This site on the target sets a binder two tasks at once. Its strands expose backbone groups that want hydrogen-bonding partners, and they carry greasy side chains (Leu147, Val160, Val161, Val172, Val174, Ile176) interspersed with basic ones (Arg146, Arg151, Arg171, Arg179). A binder has to pair with the backbone, cover the greasy surface and place its charges with care.

The target is the lipopolysaccharide export system protein LptA from Halothiobacillus, possibly one domain of it: MIQNPFHTPALQEYPTSRTGTSLIALTLAALALASPNAFAAKADRSKPIEVSANEKITDYKNGTSVYTGQVVIDQGSLHATGDKATLYVKNGQLVRAELDGKPATFQELDEKNQLVKGSATHATYLATEQKIVLTGNAQLNRQGDRLAAQRITYNMKDEVVQAGGPDNGGRVHVTIQPRNKKENPSSTDDTPSGNTSTQSVKP

The starting binder is a 71-residue minibinder: SPGVLTLRVPSKSRVRILDADGNLLMPRPLVNDDDGPIDVYIENKDDDEDDPLRVEVFDADGNLIRAAEVQ

Predicted structure:
């Protein structure tokens, strides 16, 4: 018998957004309290994790699952591949995941539905810290622009990317691809009156 | 060679990259979270002379300490 005062989350509901129609109606209170949900990378994290591999071995000493051989992990839009994965789950929640490969790869859609791809020899997802750490020939690609380093940390909580190397070469490479320069999908301002707006962000 | 800029970025400094129109190209700043400086190599694959990149480095206190262009 097991009691789970800290259970959480995730595993249940999938669709908070279904309430788009009825949410406005009467059951607002219940829906608002049940699942405030987001539709972005955060929504992916609430979806079931599916793992495919040639073998699974439970490490009873650590209470973890180790998957080996042609590992594929899917969770919402997240798709990751590697040679070996170790998943640490507590109370139905993924707390940490480690993926190794030559390279290990992953991709997902961000909040703006843009594809983000990454690769490294080793990747660690730290769910509590909302952080992905890539080590060993690490690369991130978004819309063709690339960031490469010995270590890249994607910090979802602080919304920054950290990069460097552990040793004497903290060398970081950024590559910016040609832009489709004749086109800003929507200009932000400068238009005389009443214009649409997309946000243009200036530092 | 294609436009390449090499920066030595101090600890806790942040790097921003902008296009020729001043739009931010990396939605998230790149931060040096190591204890010592790192070398950042920025390559502009767009060899059109009308599309230089502007690169700005801010220290931990938010002061602009370097600005440069990458052709």

Every structure here is a computed model, and whether a mutation helps or hurts binding is likewise a computer prediction that no experiment has checked. Each variant is built on the incumbent, the best design so far.

## Variant 1: leucine in place of Pro29

Pro29 sits in the binder's third strand, against the target's Val160, with a backbone hydrogen bond to Val161. Following this mutation, the target is predicted to be bound better than by the incumbent, so Leu29 is carried forward. Leu29 keeps both contacts, while the binder's Leu25 now reaches Ile176 and Arg28 loses its hydrogen bond to Tyr154. Leucine probably suits this greasy strand as a flexible aliphatic side chain.

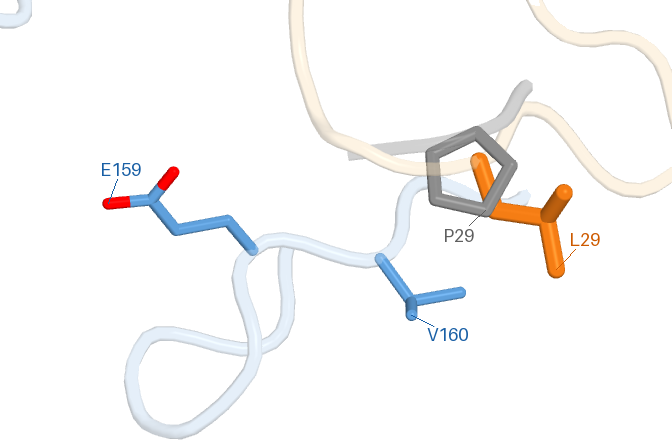
Close-up of leucine in place of Pro29, with the old side chain gray, the new one orange and the target's Glu159 and Val160 blue. Only one of the repeated predictions is pictured each time, with dashes for its possible hydrogen bonds; the text counts only contacts that most of the models share.

## Variant 2: glutamine in place of Asp19, leucine in place of Asp39

Asp19, in a loop, lies only loosely near the target's Lys181. Asp39, in the fourth strand, pairs through its backbone with Gly170 and Val172. In the event of this double mutation, predicted affinity drops sharply, and the incumbent stays. The model finds no dependable placement for the variant, so there are no new contacts to interpret, and the two mutations cannot be told apart.

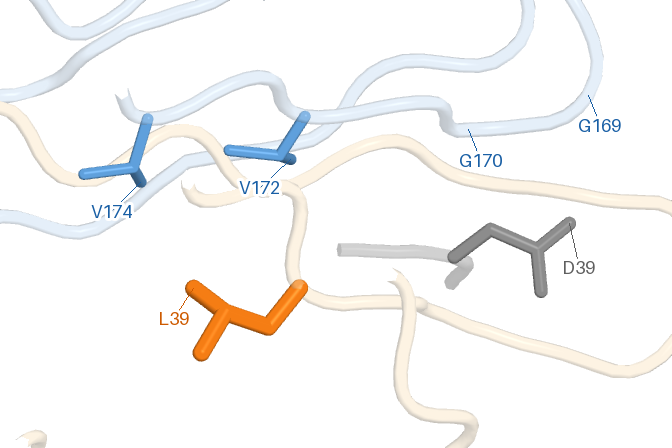
Close-up of leucine in place of Asp39, the variant laid onto the earlier design's pose, with the target's Gly169, Gly170, Val172 and Val174.

## Variant 3: arginine in place of Met26

Met26, in the third strand, rests against the target's Leu147. Under this mutation, the predicted affinity hardly moves, and Met26 is kept. Arg26 sits loosely near Arg142 and Glu159. The binder shifts: Leu29 gives up its contacts with Val160 and Val161, while Arg28 and Leu30 gain backbone hydrogen bonds to Val161. These gains and losses may roughly cancel.

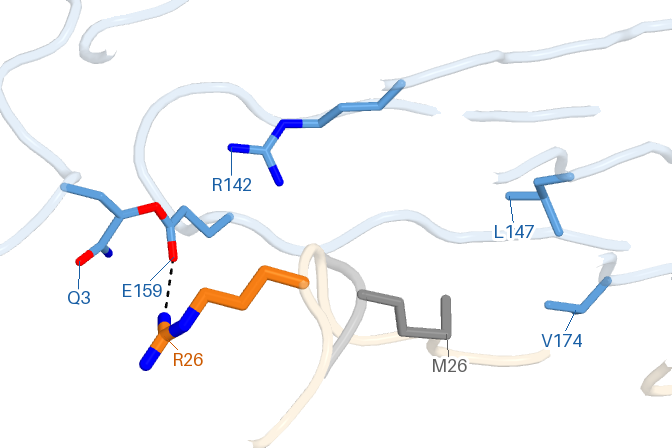
Close-up of arginine in place of Met26, with the target's Gln3, Arg142, Leu147, Glu159 and Val174.

## Variant 4: isoleucine in place of Arg28

In the incumbent, Arg28 has only loose contact with the target's Asp158 and Glu159. The thing to know about this mutation is that it is predicted to strengthen the interaction with the target; Ile28 is carried forward. The binder resettles, leaving Ile28 lightly touching Leu147, Val160, Val161, Ala163 and Val174. An uncharged aliphatic side chain likely suits these greasy neighbors better than arginine does.

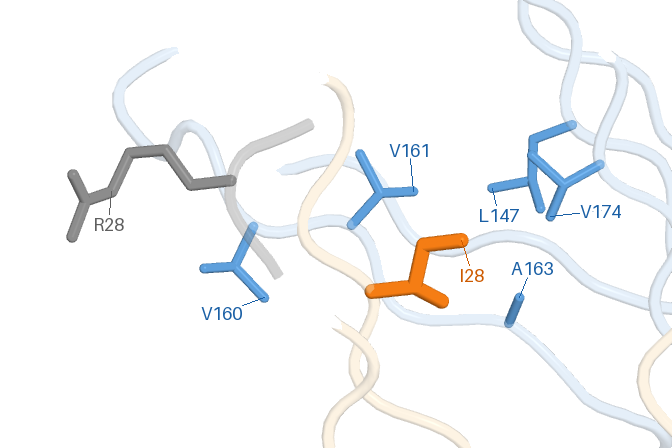
Close-up of isoleucine in place of Arg28, the old binder laid onto the new pose, with the target's Leu147, Val160, Val161, Ala163 and Val174.

## Variant 5: valine in place of Asp46

Asp46, in a loop, lies against the target's Pro178 and forms a salt bridge with Lys181. Here's what the mutation does to this binder, by prediction: it lowers affinity severely. Asp46 stays. Val46 keeps Pro178 but has no partner in Lys181, and elsewhere Leu29 loses its backbone hydrogen bond to Ala163. A greasy side chain with nothing polar to offer is probably a poor fit beside these basic residues.

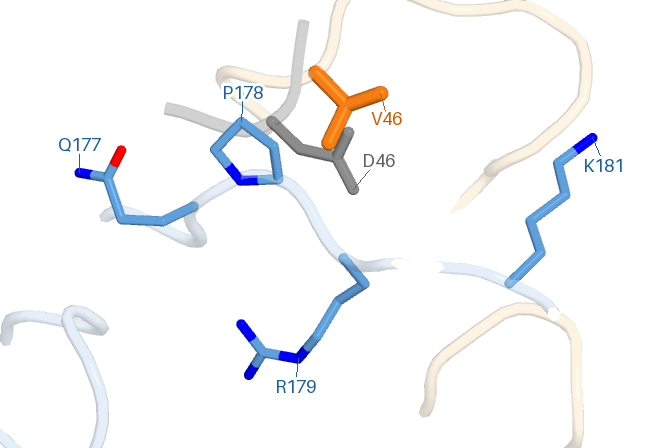
Close-up of valine in place of Asp46, with the target's Gln177, Pro178, Arg179 and Lys181.

## Variant 6: histidine in place of Glu43, asparagine in place of Leu53

Glu43, in the fourth strand, pairs through its backbone with the target's Val174 and Ile176. Leu53, in the fifth, covers Ile176. Following this pair of mutations, the target is predicted to be bound worse than by the incumbent, which stands. His43 keeps the backbone pairing and adds a hydrogen bond to His173, but Asn53 has only slight contact with Ile176. Polar asparagine may cover that greasy residue poorly, though the pair leaves each mutation's share unknown.

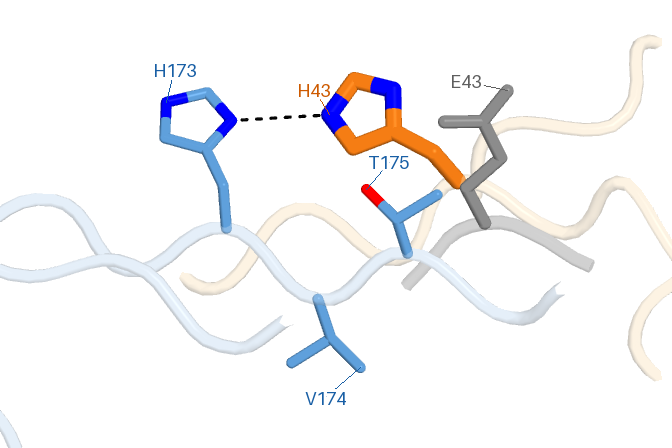
Close-up of histidine in place of Glu43, the old binder laid onto the new pose, with the target's His173, Val174 and Thr175.

## Variant 7: valine in place of Leu25

Leu25, in the third strand, brushes the target's Asp145, Ile176 and Arg179. In the event of this mutation, affinity is predicted to decrease, so Leu25 stays. Val25 settles against Ile176, but Ile17 lets go of that same residue and Leu29 loses its backbone hydrogen bond to Ala163. The shorter side chain probably fills this spot less well.

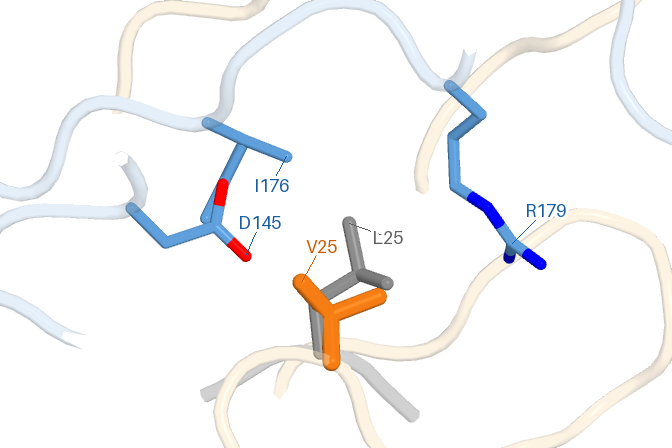
Close-up of valine in place of Leu25, with the target's Asp145, Ile176 and Arg179.

## Variant 8: proline in place of Leu25, threonine in place of Asn44

Leu25 makes the same light contacts as before, and Asn44, in the fourth strand, grazes the target's Ile176. Under this double mutation, the predicted affinity falls a long way; neither change is kept. Pro25 rests on Ile176 and hydrogen-bonds through its backbone to Arg179, while Thr44 touches Ile176 no more firmly than Asn44 did. Proline's rigidity may be costly here, but the test does not separate it from the threonine.

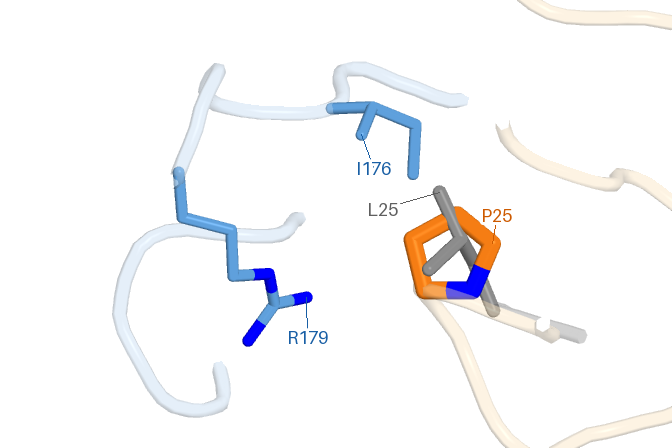
Close-up of proline in place of Leu25, the old binder laid onto the new pose, with the target's Ile176 and Arg179.

## Variant 9: tyrosine in place of Ile38

Ile38, in the fourth strand, covers the target's Val172. The thing to know about this mutation is that it is predicted to weaken the interaction with the target, and Ile38 remains. Tyr38 lies against Gly164 and Gly170 instead, and Leu29 loses its backbone hydrogen bonds to Val161 and Ala163, only partly replaced by new ones from Ile28. The larger aromatic ring probably does not fit where isoleucine did.

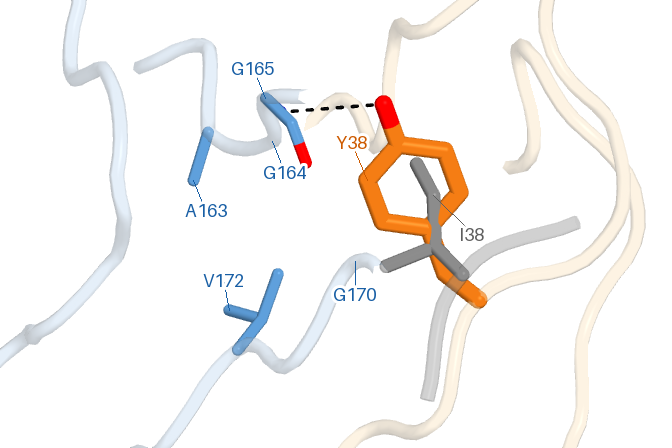
Close-up of tyrosine in place of Ile38, with the target's Ala163, Gly164, Gly165, Gly170 and Val172.

## Variant 10: aspartate in place of Leu25

Leu25 is again the residue replaced, with its light contacts to Asp145, Ile176 and Arg179. Here's what the mutation does to this binder, by prediction: it lowers affinity greatly. The incumbent holds. Asp25 forms a salt bridge with Arg179, yet Leu29 loses its bond to Ala163 and Leu30 its contact with Val172. The new charge pair apparently does not repay the loss of a greasy side chain.

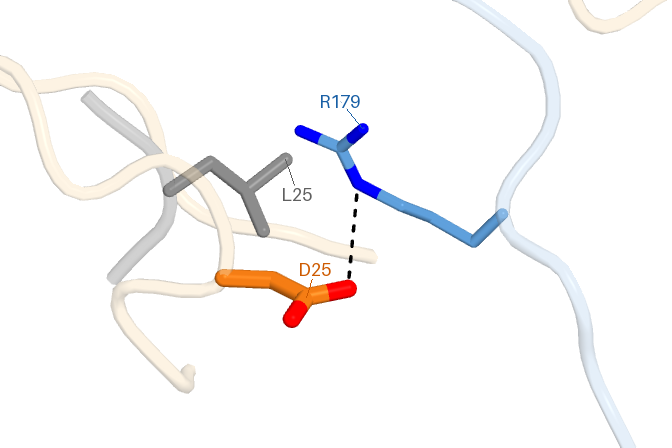
Close-up of aspartate in place of Leu25, the old binder laid onto the new pose, with the target's Arg179.

## Variant 11: leucine in place of Ile28, histidine in place of Tyr41

Ile28 lies lightly among the target's greasy residues. Tyr41, in the fourth strand, covers Arg171 and His173 and pairs through its backbone with Val172 and Val174. Following these mutations, the target is predicted to be bound worse than by the incumbent, which is retained. Leu28 gains a backbone hydrogen bond to Val161; His41 keeps its pairing and His173 but loses Arg171. Histidine's smaller ring may cover less, though Leu28 could share the blame.

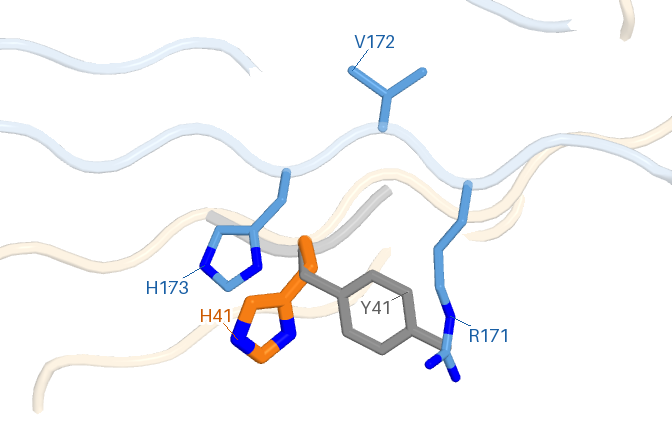
Close-up of histidine in place of Tyr41, with the target's Arg171, Val172 and His173.

## Variant 12: serine in place of Pro27 and of Asp46

Pro27, in the third strand, touches the target's Glu159 and Val160 and has a backbone hydrogen bond to Val161. Asp46 holds Pro178 and its salt bridge with Lys181. In the event of both mutations, affinity is predicted to increase, and both serines are carried forward. Ser27 only grazes Val161, and Ser46 keeps Pro178 without the salt bridge. Met26 gains Val174 as Ile17 loses Ile176. These contacts do not explain the gain, nor which serine matters.

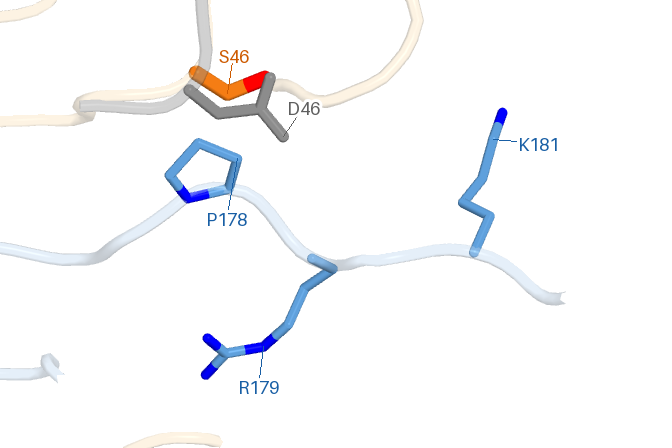
Close-up of serine in place of Asp46, with the target's Pro178, Arg179 and Lys181.

## Variant 13: tyrosine in place of Ser27

Ser27 has only slight contact with the target's Val161. Under this mutation, the predicted affinity stays about where it is, so Ser27 is kept. Tyr27 reaches Gln3 on the target as the binder shifts. That single added contact is probably too little to matter.

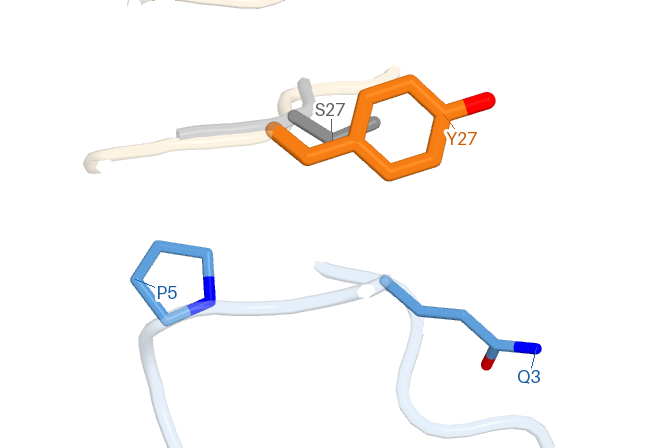
Close-up of tyrosine in place of Ser27, with the target's Gln3 and Pro5.

## Variant 14: valine in place of Ile28

Ile28 now rests against the target's Ala163. The thing to know about this mutation is that it is predicted to leave the interaction with the target much as it was; the incumbent keeps Ile28. Val28 touches Leu147, Val161 and Ala163. Both side chains are compact, branched and greasy, which likely makes them interchangeable here.

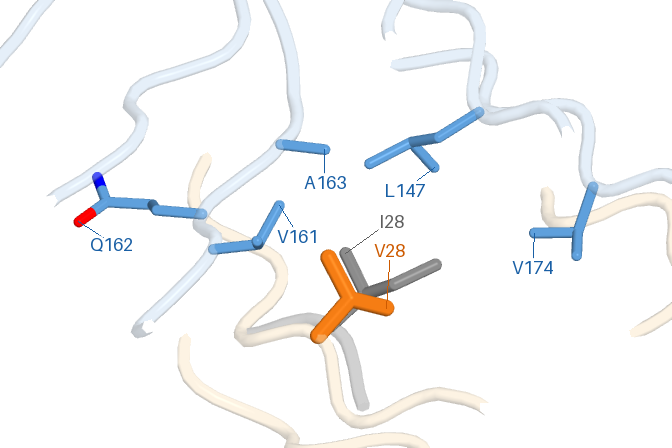
Close-up of valine in place of Ile28, with the target's Leu147, Val161, Gln162, Ala163 and Val174.

## Variant 15: glutamate in place of Asp34 and of Asp50

Both residues are in loops. Asp34 lies loosely near the target's Pro166 and Asp167; Asp50 has no lasting contact. Here's what the two mutations do to this binder, by prediction: they keep affinity about the same. The incumbent is unchanged. Glu34 gains a hydrogen bond to Asn168 but brings its negative charge close to Asp167, which may cancel the benefit. Glu50 still touches nothing consistently.

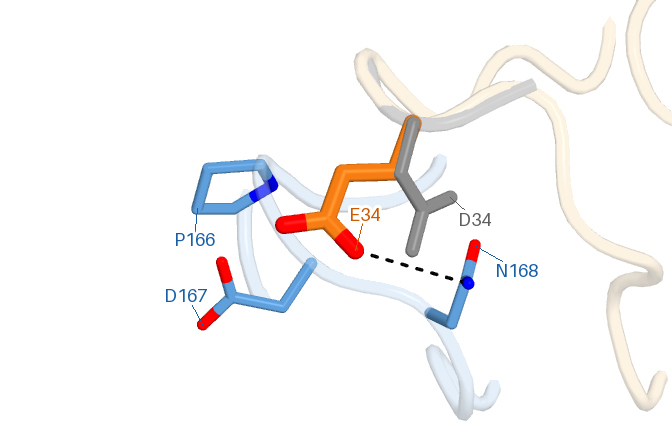
Close-up of glutamate in place of Asp34, with the target's Pro166, Asp167 and Asn168.

## The final design

The best design is the one from variant 12, carrying Ser27, Ile28, Leu29 and Ser46, and it is predicted to bind far better than the starting binder: SPGVLTLRVPSKSRVRILDADGNLLMSILLVNDDDGPIDVYIENKSDDEDDPLRVEVFDADGNLIRAAEVQ

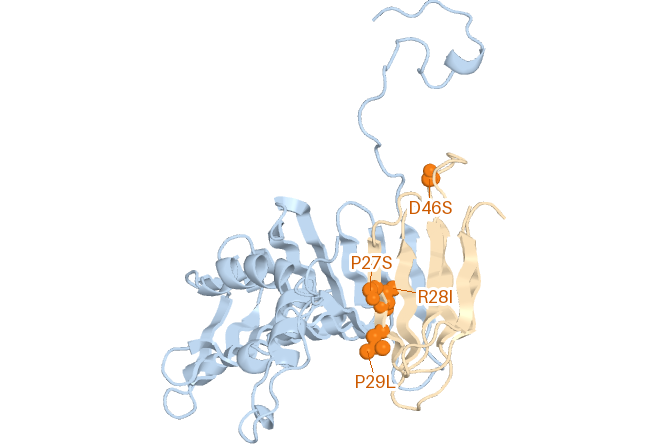
The whole final complex, target pale blue and binder pale orange, with the side chains that differ from the start as orange spheres.

## What this target wants from a binder

The predictions favor a binder whose third and fourth strands pair with the target's backbone, chiefly at Val161, Ala163, Gly170, Val172, Val174 and Ile176, while aliphatic side chains cover the greasy surface between.

Position 28 favors a compact greasy residue: isoleucine is predicted to beat arginine, and valine does as well. Position 29 accepts leucine over proline. Position 25 wants leucine; valine and aspartate each lose, and proline loses alongside a second mutation. Position 38 favors isoleucine over tyrosine. Tyr41 and Leu53 are worth keeping, but the evidence comes only from paired mutations.

At position 46, near Lys181, avoid valine. Aspartate and serine are both workable, though serine's merit is tangled with that of Ser27. Positions 26 and 27 look tolerant, since arginine at the first and tyrosine at the second change little. Near Asp167, an added hydrogen bond buys nothing when it brings another negative charge. Above all, a new contact, even a salt bridge, is a poor bargain if it disturbs the strand pairing around Leu29.